# Tuning a nanobody against CsgE

Our target was the curli production assembly/transport component CsgE from Anaeromyxobacter.

Target sequence: MGTIYRVSWMARQEDQVQLQVDVVDDTTSEVIVRDWIFVPVTATQADAAAAVSAAAQRAYQLDQERRSAEALFMGLSGSIG

Starting nanobody, numbered sequentially along the chain: QVQLQESGGGLVQAGGSLRLSCAVSGSISSFSQLGWYRQAPGKQREFVASILYPGIKFYRDSVKGRFTISRDNAKNTVYLQMNSLKPEDTAVYYCNAFRGYYGRGDDPGNYWGQGTQVTVSS

This is the structural model for those sequences.
């Protein structure tokens, strides 16, 4: 049951912090998808955690939708008769 | 190629209100983050407000309770409602949209509008 997320990198700017958010297969440790968000340096830990969680869920959902569409196209075939 | 166009700035007396709009030429749902920044002459541009999926909002402390960021996905527009304006709010306000990278997704980008002047007289 193996999808988690984590902040894997951060960089401080003046009044904000850029956070790299990875969605990871927890069995293989492979990064499935990655996104970035900015939170103000004054954000509470709770607000920042909520933003990271939402970013991870959004990124994962969009990636799954994209992969499902690609799988449909990969199955297309026919004959030239 | 994303274009952002701000509107709604102007001259207002202290205590007044203005509503800024930012029209985005693409779908705003494609961006992980939308926001407003401002820059007064001779100062660095500073963060004002941001809105993240699914509606998480952040504000600069000095504007909390006075400013409200919102978006309308159907109109591809971001808003900043500014109430109880003070002379220190005088600045050029910039709309910002940020899109991260999703493996084989859209090109990542950090996009800025040209700005709209807000002037608050005492």
């Amino acid at each position: 049951m193996g999808t988690i997320y984590r902040v894997s990198w951060m960089a401080r700017q003046e009044d904000q912090v850029q956070l790299q958010v990875d969605v990871v297969d927890d069995t293989t440790s492979e990064v499935i998808v990655r996104d970035w968000i900015f939170v103000p340096v004054t954000a509470t830990q709770a607000d920042a955690a909520a933003a990271v969680s939402a970013a991870a869920q959004r990124a994962y959902q969009l990636d799954q939708e994209r992969r499902s569409a690609e799988a449909l196209f990969m199955g297309l075939s026919g004959s030239i008769g | 190629q994303v274009q952002l166009q701000e509107s709604g700035g102007g001259l207002v007396q202290a205590g007044g209100s203005l509503r800024l709009s930012c029209a985005v030429s693409g779908s705003i749902s494609s961006f992980s983050q939308l926001g407003w920044y401002r820059q007064a002459p001779g100062k660095q541009r500073e963060f004002v407000a941001s809105i993240l999926y699914p509606g998480i909002k952040f504000y600069r402390d000095s504007v909390k309770g006075r400013f409200t960021i919102s978006r309308d996905n159907a109109k591809n527009t971001v808003y900043l409602q500014m109430n109880s304006l003070k002379p220190e709010d005088t600045a050029v306000y910039y709309c910002n949209a940020f899109r991260g990278y999703y493996g084989r997704g859209d090109d990542p980008g950090n996009y800025w509008g040209q700005g709209t002047q807000v002037t608050v007289s005492s």

Every structure described here, and every gain, loss or lack of change, was a computational estimate rather than a measurement.

## 1. S32N and K57T

We began with two nanobody mutations, S32N in CDR1 and K57T in CDR2, and predicted affinity rose. The small serine had only grazed the target's D35, W36 and R58. Asparagine reached farther, hydrogen bonding to D35 and the backbone of W36 while resting against R58. An amide can both donate and accept hydrogen bonds, which plausibly suited this polar spot.

Position 57 had no stable contact before or after, although we cannot divide the credit between mutations made together. Both were carried forward in what became the current lead.

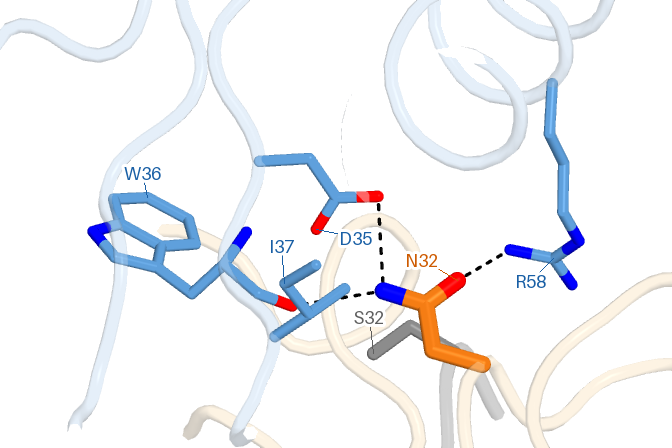
S32N beside the target's D35, W36, I37 and R58, with the old side chain in gray, the new one in orange and target residues in blue. Each close-up shows one of several predicted models, with close polar atoms joined by dashes; the text counts only contacts that most of the models share.

## 2. I56M and F58L

Next came I56M and F58L, both in CDR2, and the predicted effect was negative. Methionine kept the isoleucine's contacts with the target's A50 and A51 and added D47, while the binder's L52 picked up A51. But consider what the phenylalanine had been doing: it lay across the target's V39, P40, A43, D47 and A51, spanning strand, loop and helix. Leucine held only V39 and P40. That lost coverage may have outweighed the additions, and neither mutation was kept.

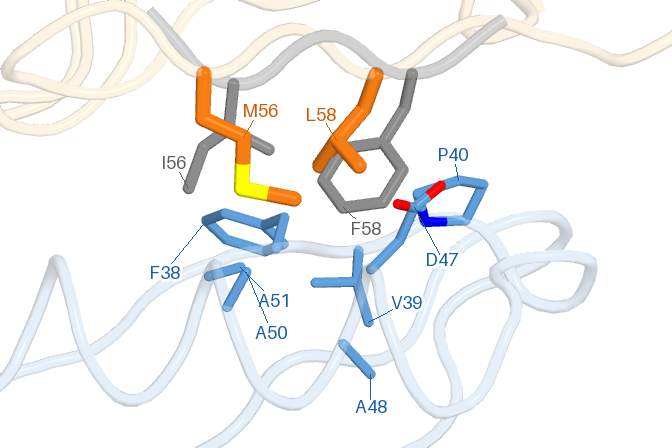
F58L and I56M, with target residues including V39, P40, D47, A50 and A51.

## 3. N32E and G100Q

With N32E in CDR1 and G100Q in CDR3, predicted affinity fell. Glutamate formed a salt bridge with the target's R58, which sounds attractive. However, it also brought a negative charge close to the target's D35 and gave up the asparagine's hydrogen bonds, so it was probably a poor trade.

In CDR3, Q100 settled against the target's W36, and the binder's Y102 gained a hydrogen bond to D35 as the backbone of its neighbor Y101 lost one. Either mutation could have contributed, and we stayed with the current lead.

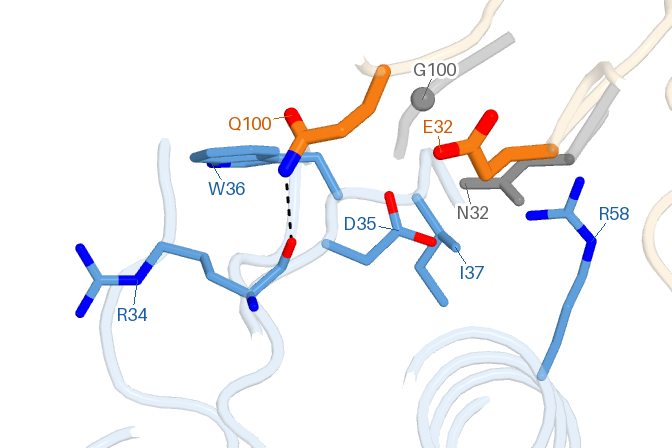
N32E and G100Q near the target's R34, D35, W36, I37 and R58.

## 4. P108R

The single CDR3 mutation P108R was expected to help. Proline had made no lasting contact, whereas arginine lay against the target's W36. A long side chain ending in a flat, positive group is a natural partner for a tryptophan ring, and that may explain the gain. It came even though the binder's framework lost the hydrogen bond from Y37 to the target's Q16 and the salt bridge from R60 to the target's D15. P108R joined the current lead.

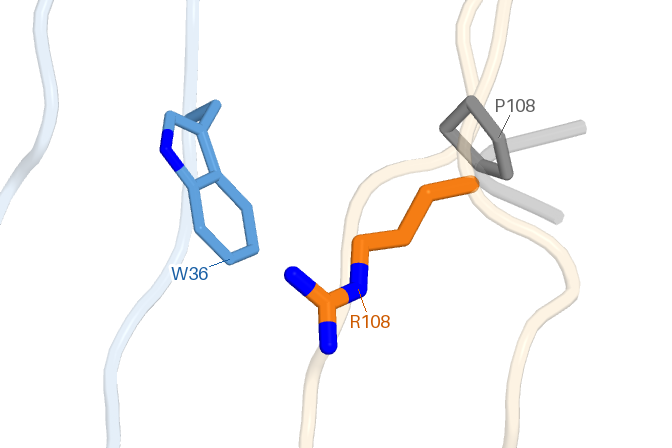
P108R next to the target's W36.

## 5. S30P

Back in CDR1, S30P sent predicted affinity sharply down. Position 30 kept its backbone hydrogen bond to the target's R58, but the neighboring S29 lost its own. Proline restricts backbone geometry, so it may have disturbed how this loop met the arginine. New packing by the binder's N32 against R58, and by its Y101 against the target's A59 and L62, did not compensate. The serine stayed.

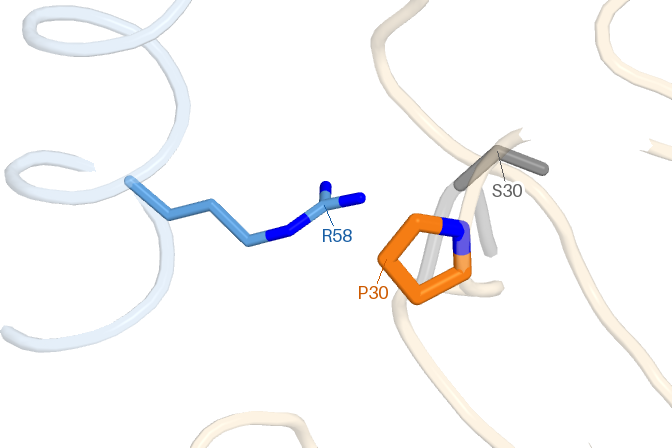
S30P alongside the target's R58.

## 6. G103Y

For G103Y in CDR3, the predicted effect was roughly neutral. Glycine had no regular partner, and tyrosine reached the target's helix at E65 and R66. The binder's Y101 also gained packing against the target's L62 and a hydrogen bond to D63. So we had added contacts with no clear benefit, and the contacts themselves do not tell us why. The mutation was not carried forward.

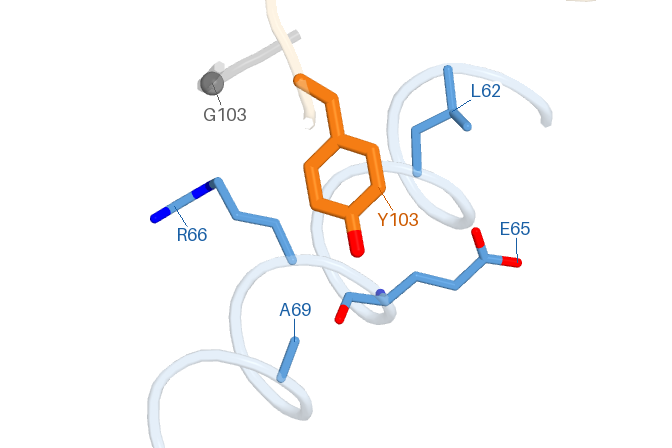
G103Y near the target's L62, E65, R66 and A69, with the old binder superimposed on the new pose.

## 7. F98N and Y102R

The CDR3 pair F98N and Y102R was expected to hurt. F98 had nestled against the target's W36 and F38, and Y102 against the target's V33 and L62. Afterward, asparagine only brushed those aromatic rings, and arginine hardly reached L62. Polar side chains were presumably a poor match for these nonpolar surfaces, though we cannot say which swap mattered more. The binder's N32 gained packing against the target's R58, and its Y37 recovered the bond to the target's Q16, but the pair was dropped.

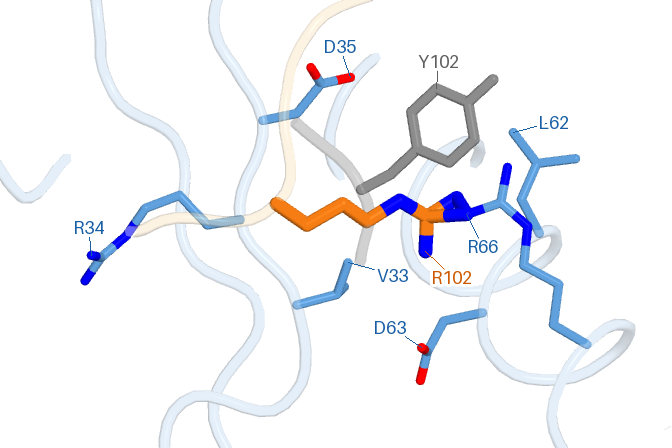
Y102R among the target's V33, R34, D35, L62, D63 and R66.

## 8. N32H

N32H, alone in CDR1, had a strongly negative predicted effect. In the current lead, asparagine hydrogen bonded to the target's D35, R58 and the backbone of W36. Histidine preserved only the bond to D35, and pressed its ring against the target's I37, A55 and R58. My reading is that this site valued well-placed hydrogen bonds above extra bulk. We kept the asparagine.

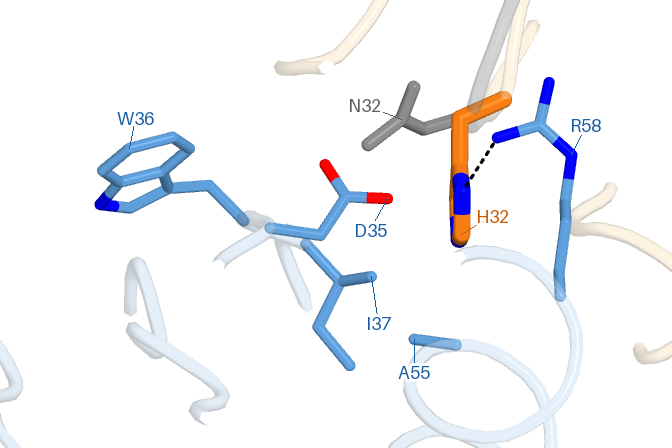
N32H with the target's D35, W36, I37, A55 and R58.

## 9. S30Y and F58I

When S30Y in CDR1 was combined with F58I in CDR2, predicted affinity fell steeply. Tyrosine retained the backbone hydrogen bond to the target's R58, and its ring added no contact. Isoleucine held on to the target's P40 but lost V39, A43, D47 and A51. The binder's Y37 regained its bond to the target's Q16.

As in trial 2, a smaller aliphatic side chain covered less of the phenylalanine's patch. That is a plausible cause, although S30Y may have carried a cost too. Neither was retained.

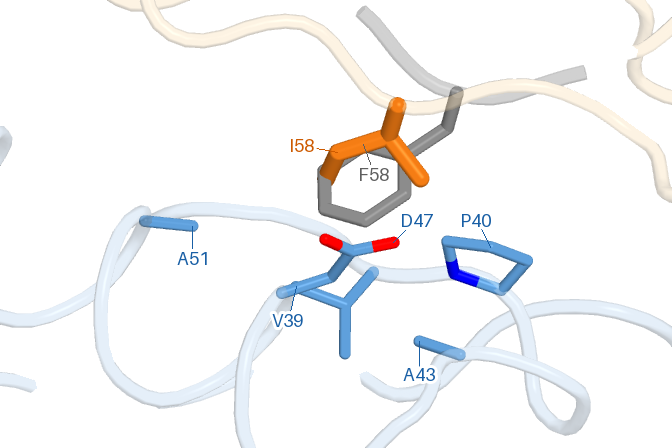
F58I facing the target's V39, P40, A43, D47 and A51.

## 10. L52F

L52F in CDR2 was expected to hurt a great deal. Leucine had rested on the target's I37, and phenylalanine kept that contact while adding A51. Nothing in those contacts accounts for so large a drop. Perhaps the rigid ring was harder to accommodate between strand and helix, but that is conjecture. Leucine remained in the current lead.

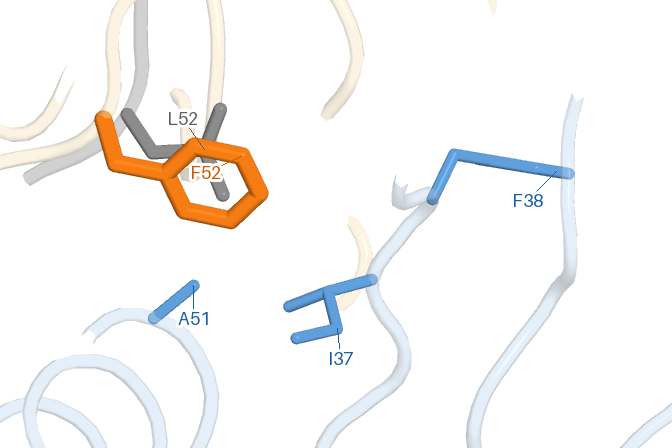
L52F beside the target's I37, F38 and A51.

## 11. Y53N and R104P

Together, Y53N in CDR2 and R104P in CDR3 produced a large fall in predicted affinity. Tyrosine had lain along the target's helix at A54 and R58, and the shorter asparagine reached only R58. R104 had no persistent contact in the current lead, while proline met the target's W9 and W36.

Elsewhere, the binder's Y101 lost its backbone hydrogen bond to the target's D35, although the framework links to the target's Q16 and D15 returned. Reduced helix packing, a reshaped CDR3 or both could have been responsible. We left both mutations behind.

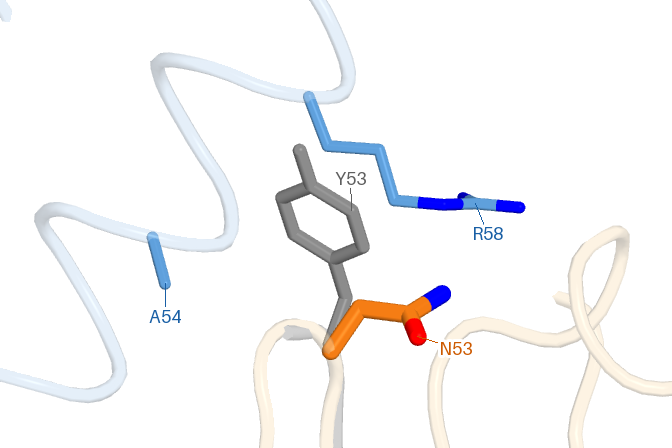
Y53N next to the target's A54 and R58.

## 12. F58R

The predicted effect of F58R in CDR2 was strongly negative. This variant could not be placed reliably on the target, so we have no new contacts to interpret. What it removed was the ring covering the target's V39, P40, A43, D47 and A51. A flexible, charged side chain was probably ill suited to that mostly nonpolar patch, even with D47 nearby. The current lead stood.

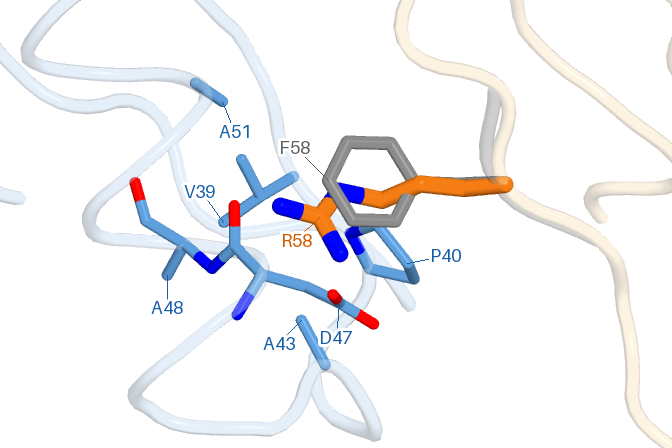
F58R, with the variant overlaid on the earlier design's pose, near the target's V39, P40, A43, D47, A48 and A51.

## 13. F31Q

F31Q in CDR1 lowered predicted affinity substantially. Yet phenylalanine had made only glancing contact with the target's R58, and glutamine did the same, so the contacts offer no explanation. The ring may have helped support the shape of CDR1 from within the nanobody. We kept F31.

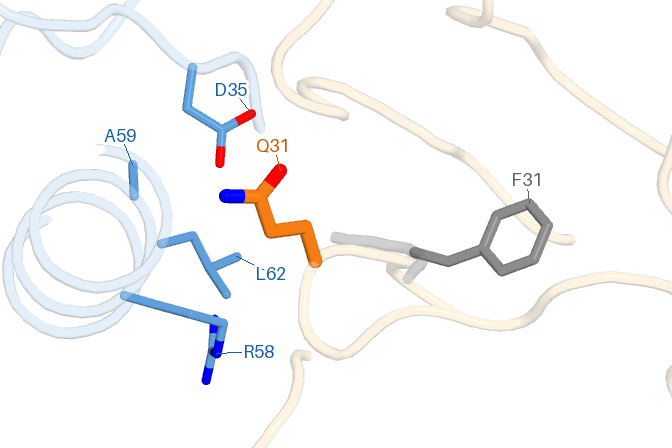
F31Q with the target's D35, R58, A59 and L62.

## 14. N32R

We returned to CDR1 position 32 with N32R, and predicted affinity plunged. No trustworthy bound arrangement emerged, so the arginine's contacts are unknown. The asparagine had bonded to the target's D35, R58 and W36 backbone. Arginine might have paired with D35, but it was probably too long for the site and would have brought positive charge toward R58. It was discarded.

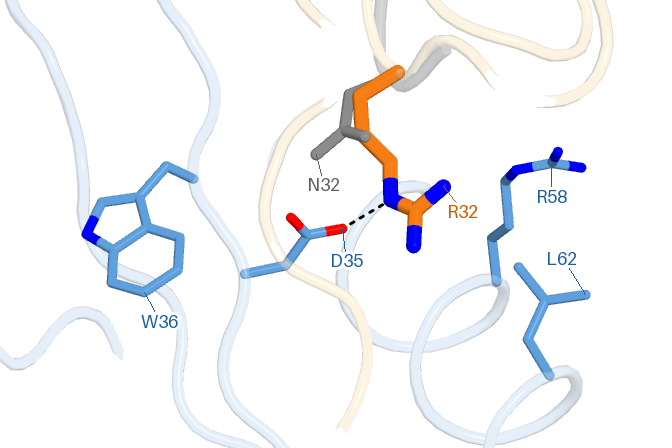
N32R shown with the target's D35, W36, R58 and L62.

## 15. Q33N

With Q33N in CDR1, predicted affinity rose sharply. The side chain became shorter by just a methylene group, and like glutamine before it, asparagine leaned on the target's F38 and hydrogen bonded to its backbone. The differences appeared over in CDR3, where the binder's Y101 gained packing against the target's D35 and L62 and a hydrogen bond to D63. Holding the same strand with a shorter side chain may have let the nanobody seat more snugly. Q33N entered the current lead.

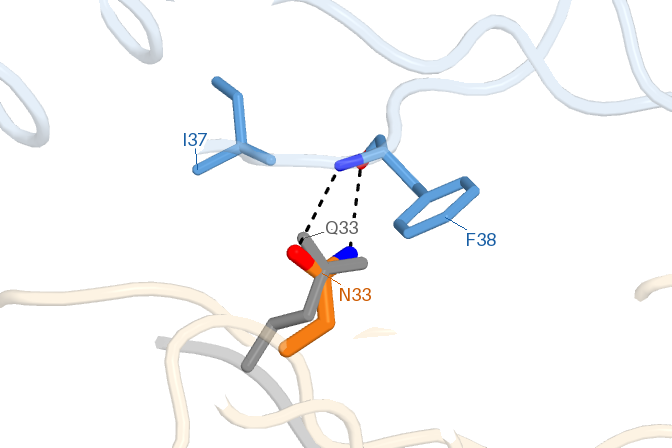
Q33N alongside the target's I37 and F38.

## 16. Y53L and Y102Q

Y53L in CDR2 and Y102Q in CDR3 were together expected to hurt. Leucine kept contact with the target's R58 but lost A54, which the binder's P54 picked up. Y102 had rested against the target's L62 and bonded through its backbone to R66, whereas glutamine merely skimmed R58 and L62.

The binder's Y101 also lost its packing against R66, although its R104 no longer sat near that like charge. Both mutations removed aromatic surface from the target's helix, which may explain the decline, and neither was kept.

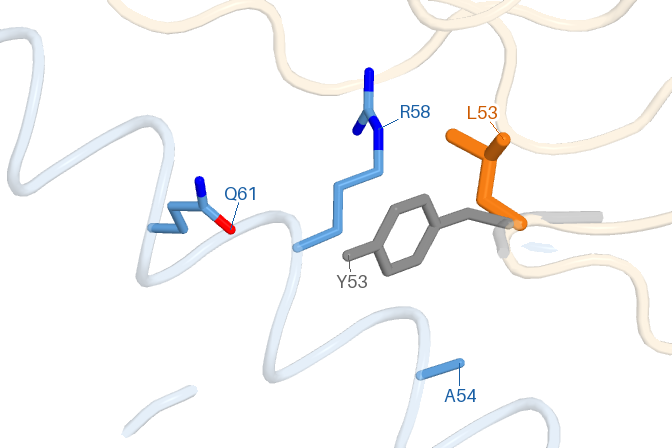
Y53L near the target's A54, R58 and Q61.

## The resulting design and what CsgE asked of it

The best design overall came from trial 15. It carried S32N, Q33N, K57T and P108R, and its predicted affinity was far above that of the starting nanobody.

Final sequence: QVQLQESGGGLVQAGGSLRLSCAVSGSISSFNNLGWYRQAPGKQREFVASILYPGITFYRDSVKGRFTISRDNAKNTVYLQMNSLKPEDTAVYYCNAFRGYYGRGDDRGNYWGQGTQVTVSS

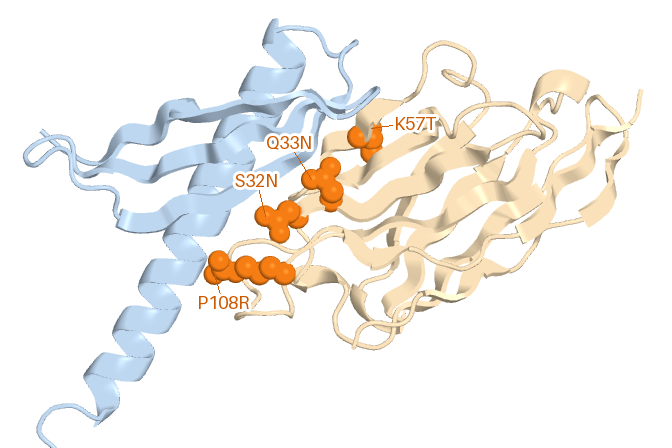
The whole final complex, with the target in pale blue, the binder in pale orange and the side chains that differ from the start as orange spheres.

So what did the predictions favor? Along the target's strand from D35 to F38, they favored short amides at binder positions 32 and 33, able to hydrogen bond to its backbone. They also favored a CDR1 whose own backbone, at S29 and S30, could engage the target's R58.

Around those polar contacts, they favored well-fitted nonpolar and aromatic side chains. The binder's F58 covered the patch around the target's V39 and P40, with framework F47 also meeting P40. Its L52 sat on the target's I37, and its F98 on W36 and F38. Binder residues I56, Y53, Y101 and Y102 followed the target's helix from A50 to R66. Arginine at binder position 108 was expected to help as well, although its contact with W36 was not a steady feature of the final model.

The clearest things to avoid in the binder, judging from single mutations, were proline at 30, glutamine at 31, histidine or arginine at 32, phenylalanine at 52 and arginine at 58. Replacing the rings at 53, 98 and 102 also looked unfavorable, though that evidence came only from paired mutations. Added contacts alone were a poor guide: the predictions favored compact hydrogen-bonding side chains against the strand, with the surrounding aromatic packing left intact.